Variants of a minibinder against Streptomyces immunity protein 50

The starting design is a 65-residue, three-helix minibinder, modelled against strands and loops of immunity protein 50 from a Streptomyces polymorphic toxin system.

Target sequence: MSVALVEDISDDTYVLDLLTITLTPALPWLGHQVRCEMDGHLKETVDLTLVTCHVIMKFGPVKMLDRWYRLPDLLARMGASMPRDLNPPAGPWKQAWILQLPEAVPVAEHQIRVRARTGDGKNFFALDIPMNFNRRFHPSRANGGGGSRMFQSPRCRVP

Starting binder sequence: VDLDLSPKEKLALKNMKEAVYAKYAKDGTGKSPQQEFAEEMRVLFKFFGISDKDYDEFMELFNSV

This is the structural model for those sequences.
Amino acid sequence: MSVALVEDISDDTYVLDLLTITLTPALPWLGHQVRCEMDGHLKETVDLTLVTCHVIMKFGPVKMLDRWYRLPDLLARMGASMPRDLNPPAGPWKQAWILQLPEAVPVAEHQIRVRARTGDGKNFFALDIPMNFNRRFHPSRANGGGGSRMFQSPRCRVP
Amino acid sequence: VDLDLSPKEKLALKNMKEAVYAKYAKDGTGKSPQQEFAEEMRVLFKFFGISDKDYDEFMELFNSV
């Protein structure tokens, strides 16, 4: 059973009509990688090198982060690279990234919001990540037992 | 970091602080909840490239409520 970690909060004016966003594993581990796949439809050609992302992170009423990143810089911070096709045309668009998660996140409810914009200032997509992390959430070790109550114990990991 | 909180927002943060520390107190790690929270928050701030000054200001606010 996966926890929904990402929600599409775009509206009909956004350039990306996002159909699905998929995480593998569905319940990611801190300090490990997660595969994020976006599947949707572009209303126009987008130059990905010019995309900027507004990242807001809140801890309760406190806005801990309110920063603009260029897409390549944000991806690099998360251990990922830009896609080979830097100018995807209007039409179907499927893109996956392997993202490195931070080693620790305080045990509390966090809210992360990402709003991407194209180089000419149009809204590209927007995501909301209402996450509640348990400090003890870990992958199973060699014997396949243990781990946090919030995590299934995958002796044989399923992608 | 936006540190200008209304009295209602400060109360909300205080309630969060109490709930968070209660969760850490159950761990039995030998560190205080305050120490564990501060260490994890520092990791998170470094991951996102937030300055040590901003971290110190956040922790000062958090501890003040």
């Amino acid at each position: 059973m996966s926890v929904a970690l990402v929600e599409d909060i775009s509206d009909d004016t956004y350039v990306l009509d996002l159909l699905t966003i998929t995480l593998t594993p569905a319940l990611p581990w801190l300090g490990h990688q997660v595969r994020c796949e976006m599947d949707g439809h572009l209303k126009e050609t987008v130059d990905l090198t010019l995309v900027t992302c507004h990242v807001i992170m809140k801890f309760g009423p406190v806005k801990m982060l309110d920063r603009w990143y260029r897409l390549p810089d944000l991806l690099a911070r998360m251990g990922a690279s830009m896609p080979r096709d830097l100018n995807p045309p209007a039409g179907p668009w499927k893109q996956a990234w392997i993202l490195q998660l931070p080693e620790a996140v305080p045990v509390a409810e966090h809210q992360i919001r990402v709003r991407a914009r194209t180089g000419d200032g149009k809204n590209f997509f927007a995501l909301d990540i209402p996450m509640n992390f348990n400090r003890r959430f870990h992958p199973s070790r060699a014997n396949g037992g243990g781990g946090s109550r919030m995590f299934q114990s995958p002796r044989c990991r399923v992608p | 970091v936006d540190l200008d909180l209304s009295p209602k927002e400060k109360l909300a943060l205080k309630n969060m602080k109490e709930a968070v520390y209660a969760k850490y107190a159950k761990d039995g790690t030998g560190k205080s909840p305050q120490q564990e929270f501060a260490e994890e928050m520092r990791v998170l701030f470094k991951f996102f490239g937030i300055s040590d000054k901003d971290y110190d200001e956040f922790m000062e606010l958090f501890n003040s409520v």

Binder residues L13, M16, F37, M41, F58 and F62 gather around target F59, while the binder's N-terminal loop runs beside target P61 to M64. Helix 2 lies along target Q100 to P106, and binder D27, E36 and E40 form salt bridges with target R135. All structures and effects on binding described here are computed predictions, not laboratory measurements. Mutations are always in the binder, and each variant is built on and compared with the current lead, initially this design.

1. E9V+L13K+M41F is predicted to be a strongly affinity-reducing change. The variant has no reliable placement on the target. Originally, E9 touches target P61, and L13 and M41 both lie against target F59. A charge and a rigid ring may be hard to accommodate in that nonpolar patch, though their effects cannot be separated here.

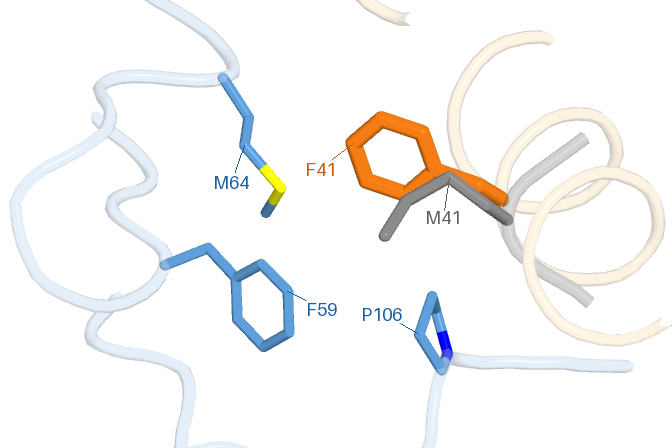
M41F with target F59, M64 and P106, with the old side chain in gray, the new one in orange and target residues in blue. Throughout, dashed lines are the polar contacts of just the one model drawn; some don't hold up in repeat predictions, and the text doesn't count them.

2. Taken on its own, K23I appears binding-neutral in the model. Isoleucine rests against target V107 from helix 1, as lysine does. The salt bridge from E40 to target R135 and the backbone hydrogen bond from F47 to target R77 drop out, while L5 reaches target V62. The starting design remains the current lead.

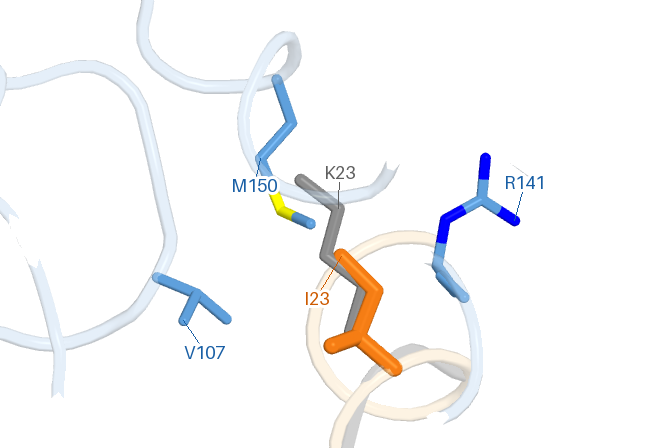
K23I with target V107, R141 and M150, the old binder superimposed on the new pose.

3. For predicted binding, L13R+M16Y+F58L is harmful. R13 keeps target V62 but loses F59 and P61, and in helix 3 the smaller L58 retains only target M64. Y16 adds a hydrogen bond to the backbone of target E109, which apparently cannot offset the thinner hydrophobic packing and the lost contacts of binder V1 and D2.

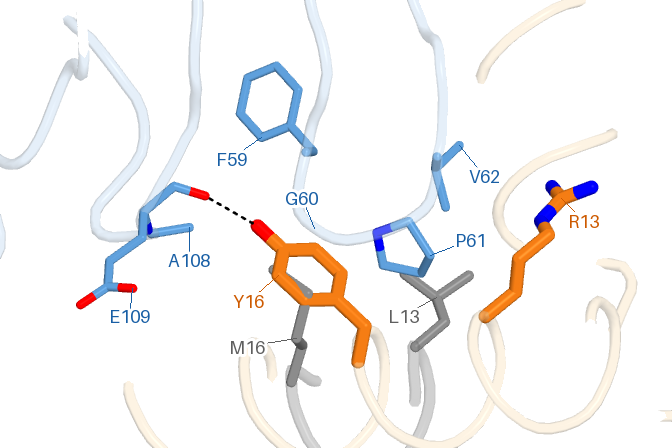
M16Y and L13R with target F59 to V62, A108 and E109.

4. From what the model says, V1W+L5D+G49Q likely diminishes binding. W1 spreads over target V62 to M64, but D5 gives up target P61, and D2 loses its backbone pairing with target K63. Q49 hydrogen-bonds to target R77, where the glycine backbone engaged target R67. Disturbing the N-terminal loop may cost more than the larger side chains return.

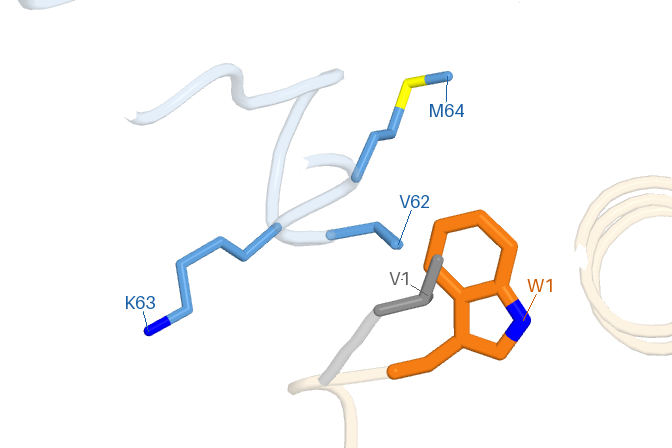
V1W with target V62, K63 and M64.

5. In the modelled complex, E9N+L13Y+F48N is a sharply affinity-reducing change. No dependable pose emerges, so only the old contacts can guide us. F48, at the end of helix 2, sits against target M57 and L65, a greasy surface that probably suits asparagine poorly. Tyrosine may also be too large for the space L13 fills beside target F59.

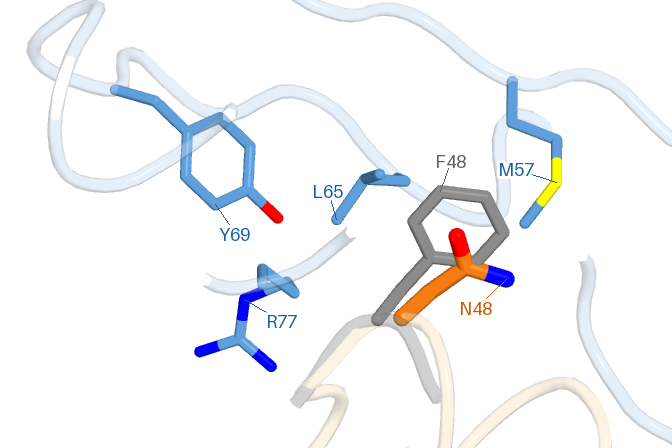
F48N with target M57, L65, Y69 and R77, the variant superimposed on the earlier design's pose.

6. By itself, L13K appears to disfavor binding in the prediction. Leucine covers target F59, P61 and V62, and with lysine there the binder can no longer be placed with confidence. The likely reason is the cost of burying a charge among nonpolar side chains, which could also explain part of the loss in variant 1.

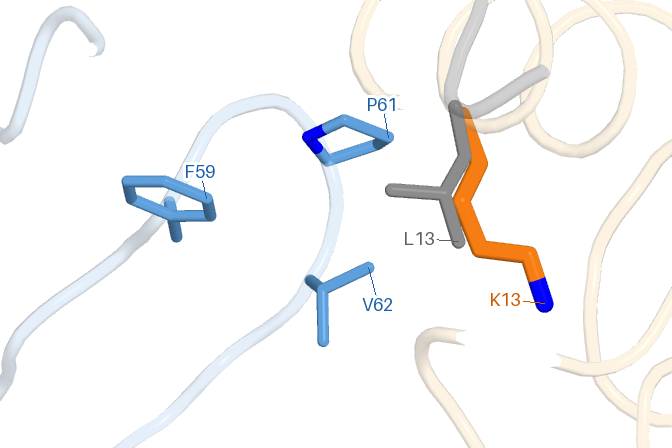
L13K with target F59, P61 and V62.

7. For computed binding, K23I+D27E+V43S is inconsequential. I23 again touches target V107, E27 pairs with target R136 instead of R135, and the small S43 only grazes target E103 and A104. These positions seem fairly tolerant, and the current lead is unchanged.

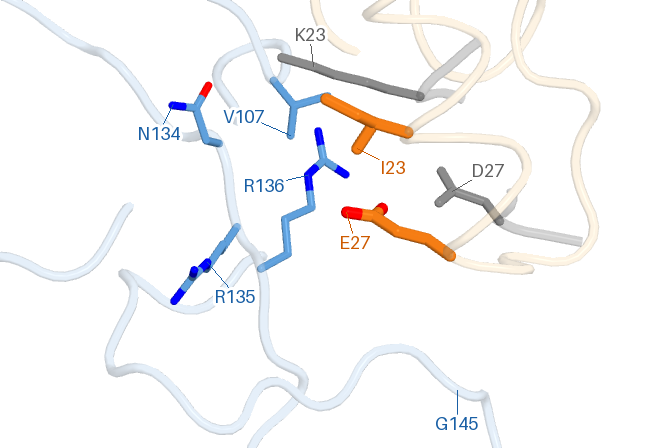
D27E and K23I with target V107, N134, R135 and R136.

8. According to the model, V20I+D27E+I50L likely enhances binding, and it becomes the current lead. In helix 1, V20 scarcely reaches the target, whereas isoleucine, one carbon larger, settles against target F59 and A108. E27 keeps the salt bridge to target R135, and L50 stays on target L65. Better filling at position 20 is the most plausible explanation, though no variant isolates it.

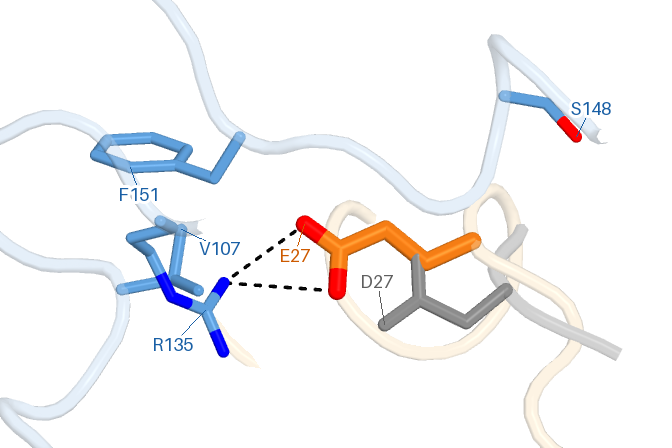
D27E with target V107, R135, S148 and F151, the old binder superimposed on the new pose.

9. K23V+E27D+G49M is predicted to be an affinity-neutral change, and it is not carried forward. V23 only brushes target V107, D27 has no lasting partner, and M49 leans on target R77 in place of the backbone hydrogen bond to target R67. The salt bridge from position 27 therefore looks dispensable, unless the methionine compensates for it.

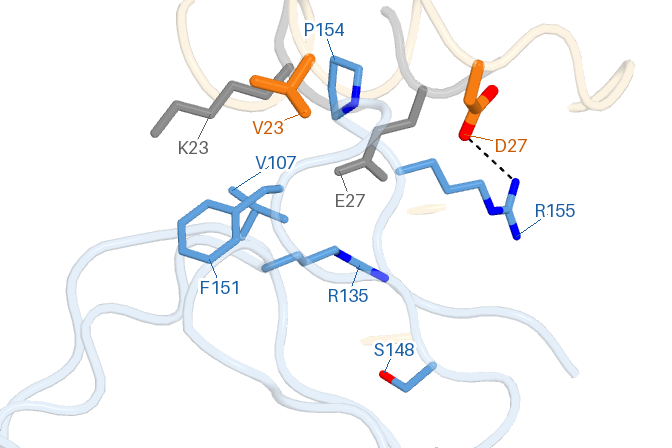
E27D and K23V with target V107, R135, S148 and F151.

10. Taken together, E36I+F47W+D54E appears to favor binding in the model, and all three mutations join the current lead. Positions 36 and 54 make no persistent target contact immediately before or after the change. W47 keeps target M78, L101 and P102 but gives up target Q100 and the backbone hydrogen bond to R77, while binder I20 gains target V107. The broader indole may cover its patch better, but the contacts do not clearly explain the gain.

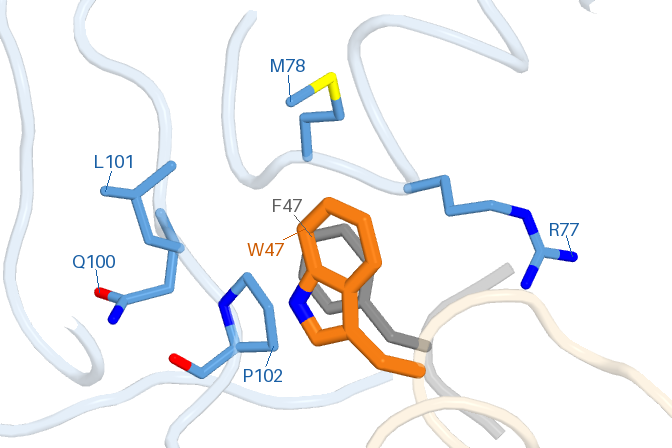
F47W with target R77, M78 and Q100 to P102.

11. For predicted binding, L5A+E40V+F45L is very harmful. Alanine no longer reaches target P61 and V62. V40 still lies along target A104 to P106 but cannot form the salt bridge to R135, and L45 keeps target M64. Binder L13 also loses target P61, and M41 loses target F59, suggesting that the combination shifts the central packing.

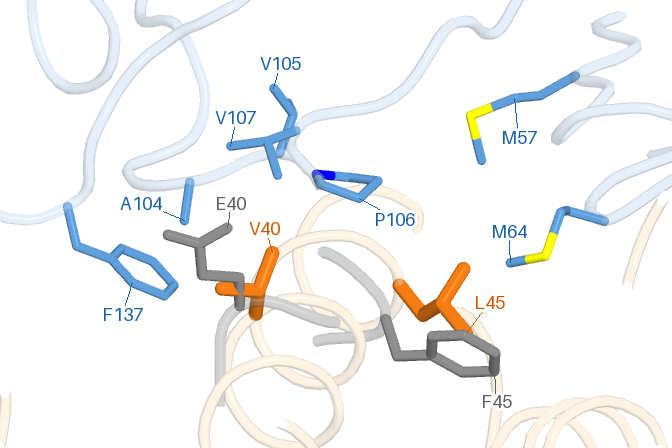
E40V and F45L with target M57, M64 and A104 to V107.

12. The model indicates that D2Y+L5V+F58Y likely diminishes binding by a large margin. Y2 touches target K63 and D66 but lacks the backbone pairing with K63, and V5 holds only target V62. Y58 loses target F59 and M64, perhaps because its hydroxyl is unwelcome in a nonpolar cluster. Either the loop or the helix 3 mutation could be responsible.

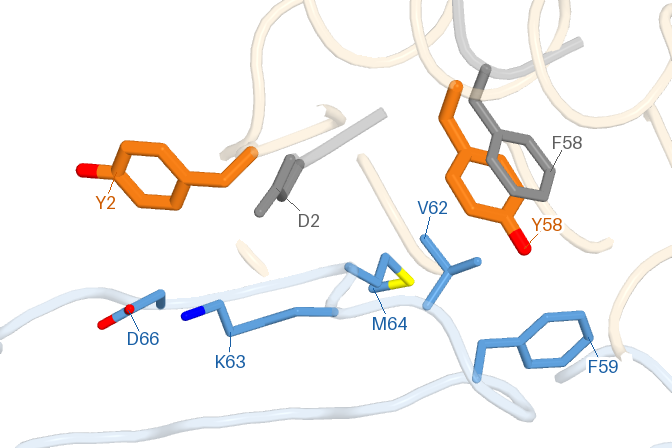
F58Y and D2Y with target F59, V62, K63, M64 and D66.

13. In the modelled complex, A25E is an affinity-neutral change. Neither alanine nor glutamate engages the target from this helix 1 position, so the added charge presumably has little to attract or disturb. The current lead keeps alanine.

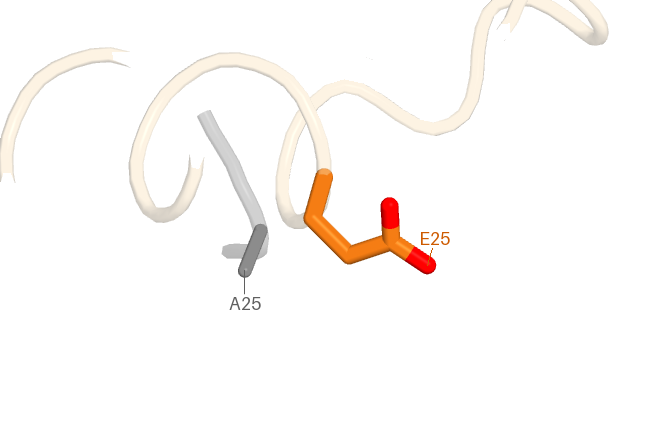
A25E, with no target residue near enough to be drawn.

14. On its own, F48L appears to favor binding in the prediction, and it enters the current lead. Leucine keeps the contact with target M57 and the backbone hydrogen bond to target R77, while letting go of target L65. Farther off, binder Y24 and E27 regain their contacts with target R135. A smaller hydrophobic side chain may let the whole binder seat more comfortably.

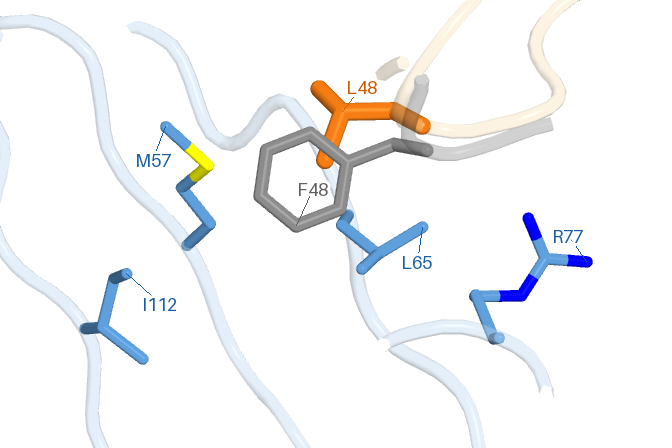
F48L with target M57, L65, R77 and I112.

15. For computed binding, M41V+L44Y+W47F is harmful. Along helix 2, Y44 adds target P106 and H110, and F47 recovers target Q100. However, the short V41 loses target F59, as do binder L13 and F62. I read this as packing around F59 mattering more than the added contacts, although reversing the tryptophan may contribute.

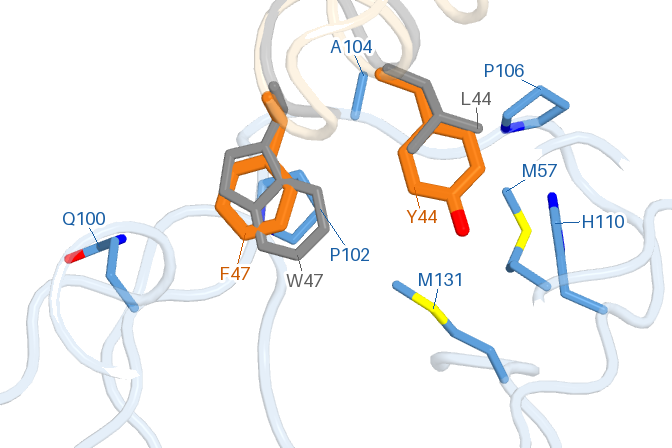
L44Y and W47F with target M57, Q100, P102, P106 and H110.

16. From what the model says, M16L+K23E+W47Y likely has little effect on binding, and the current lead stands. L16 stays on target F59, while E23 merely skims target V107 and N134. Y47 loses target M78 but keeps L101 and P102 and hydrogen-bonds to the backbone of target Q100, so another aromatic seems acceptable here. As in variant 2, the bridge from E40 to target R135 disappears without an evident penalty.

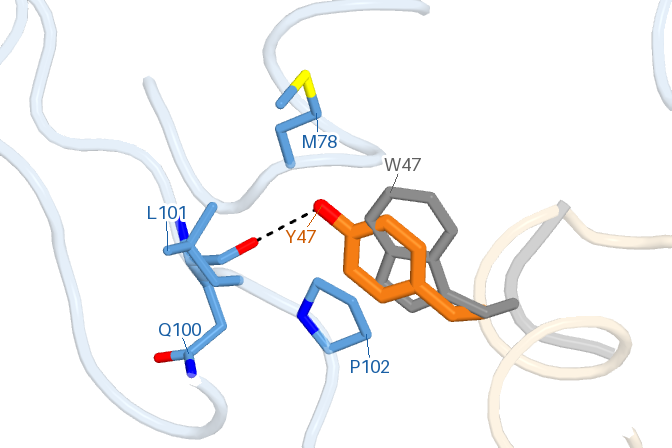
W47Y with target M78, Q100, L101 and P102.

17. E40I+V43W+W47V is predicted to be a strongly affinity-reducing change. V47 loses the whole patch of target M78, L101 and P102, and W43, lying on target P102 and A104, apparently does not replace it. I40 keeps its packing, but target R135 loses its contacts with binder positions 24, 27 and 40. Both the missing ring and the abandoned arginine are plausible causes.

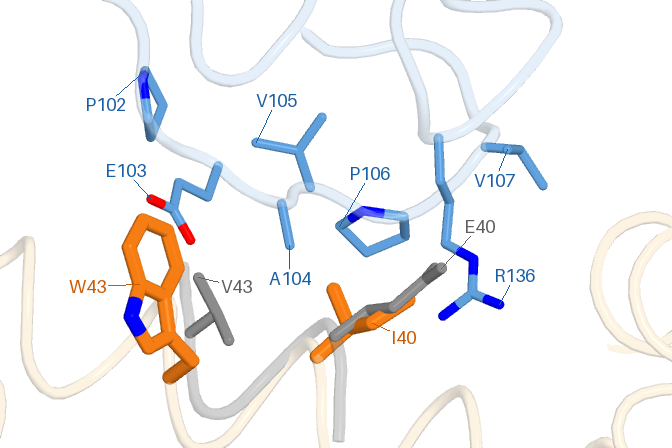
E40I and V43W with target P102 to V107 and R136.

18. Taken alone, M41Y appears to disfavor binding strongly in the model. Tyrosine keeps target F59 and P106, adds target M64 and hydrogen-bonds to target H110, and some contacts form elsewhere too. Yet L5 loses target V62, L13 loses target P61, and Y24 loses target R135. The rigid ring probably displaces neighboring parts of the interface where flexible methionine fits, so extra local contacts need not mean a better complex.

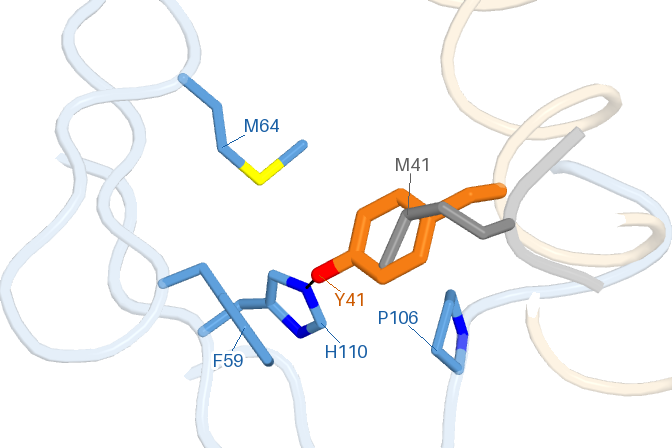
M41Y with target F59, M64, P106 and H110.

The best design overall is variant 14, which carries V20I+D27E+E36I+F47W+F48L+I50L+D54E. Its predicted binding is far better than that of the start, and its interface is modelled with confidence.

Final binder sequence: VDLDLSPKEKLALKNMKEAIYAKYAKEGTGKSPQQIFAEEMRVLFKWLGLSDKEYDEFMELFNSV

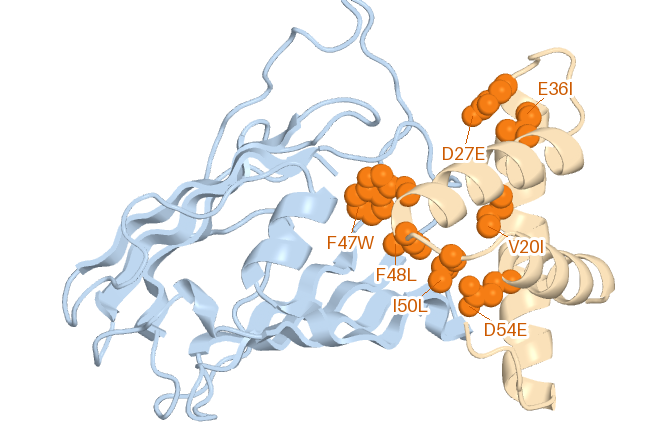
The whole final complex, with the target in pale blue, the binder in pale orange and side chains that differ from the start as orange spheres.

Above all, the predictions favor a closely fitted nonpolar surface around target F59, P61, V62 and M64. Binder L13, M16, I20, F37, M41, F45, F58 and F62 provide it. Single mutations support leucine over lysine at 13 and methionine over tyrosine at 41, while the case for isoleucine at 20 and phenylalanine at 58 rests on combined changes. Combined changes also favor keeping L5 and the backbone pairing of D2 with target K63.

Along helix 2, the predictions favor an aromatic at 47 against target L101 and P102, and leucine over phenylalanine at 48 against target M57. Glutamate at 40, near target R135, is worth keeping: its salt bridge can lapse harmlessly, but both variants that replace it, alongside other mutations, fare much worse. Binder positions 23, 25 and 27 are more forgiving. The changes to avoid are positive charge at 13, aromatic bulk at 41, and shortened side chains that withdraw from the target's hydrophobic patches at 5, 41, 47 or 58.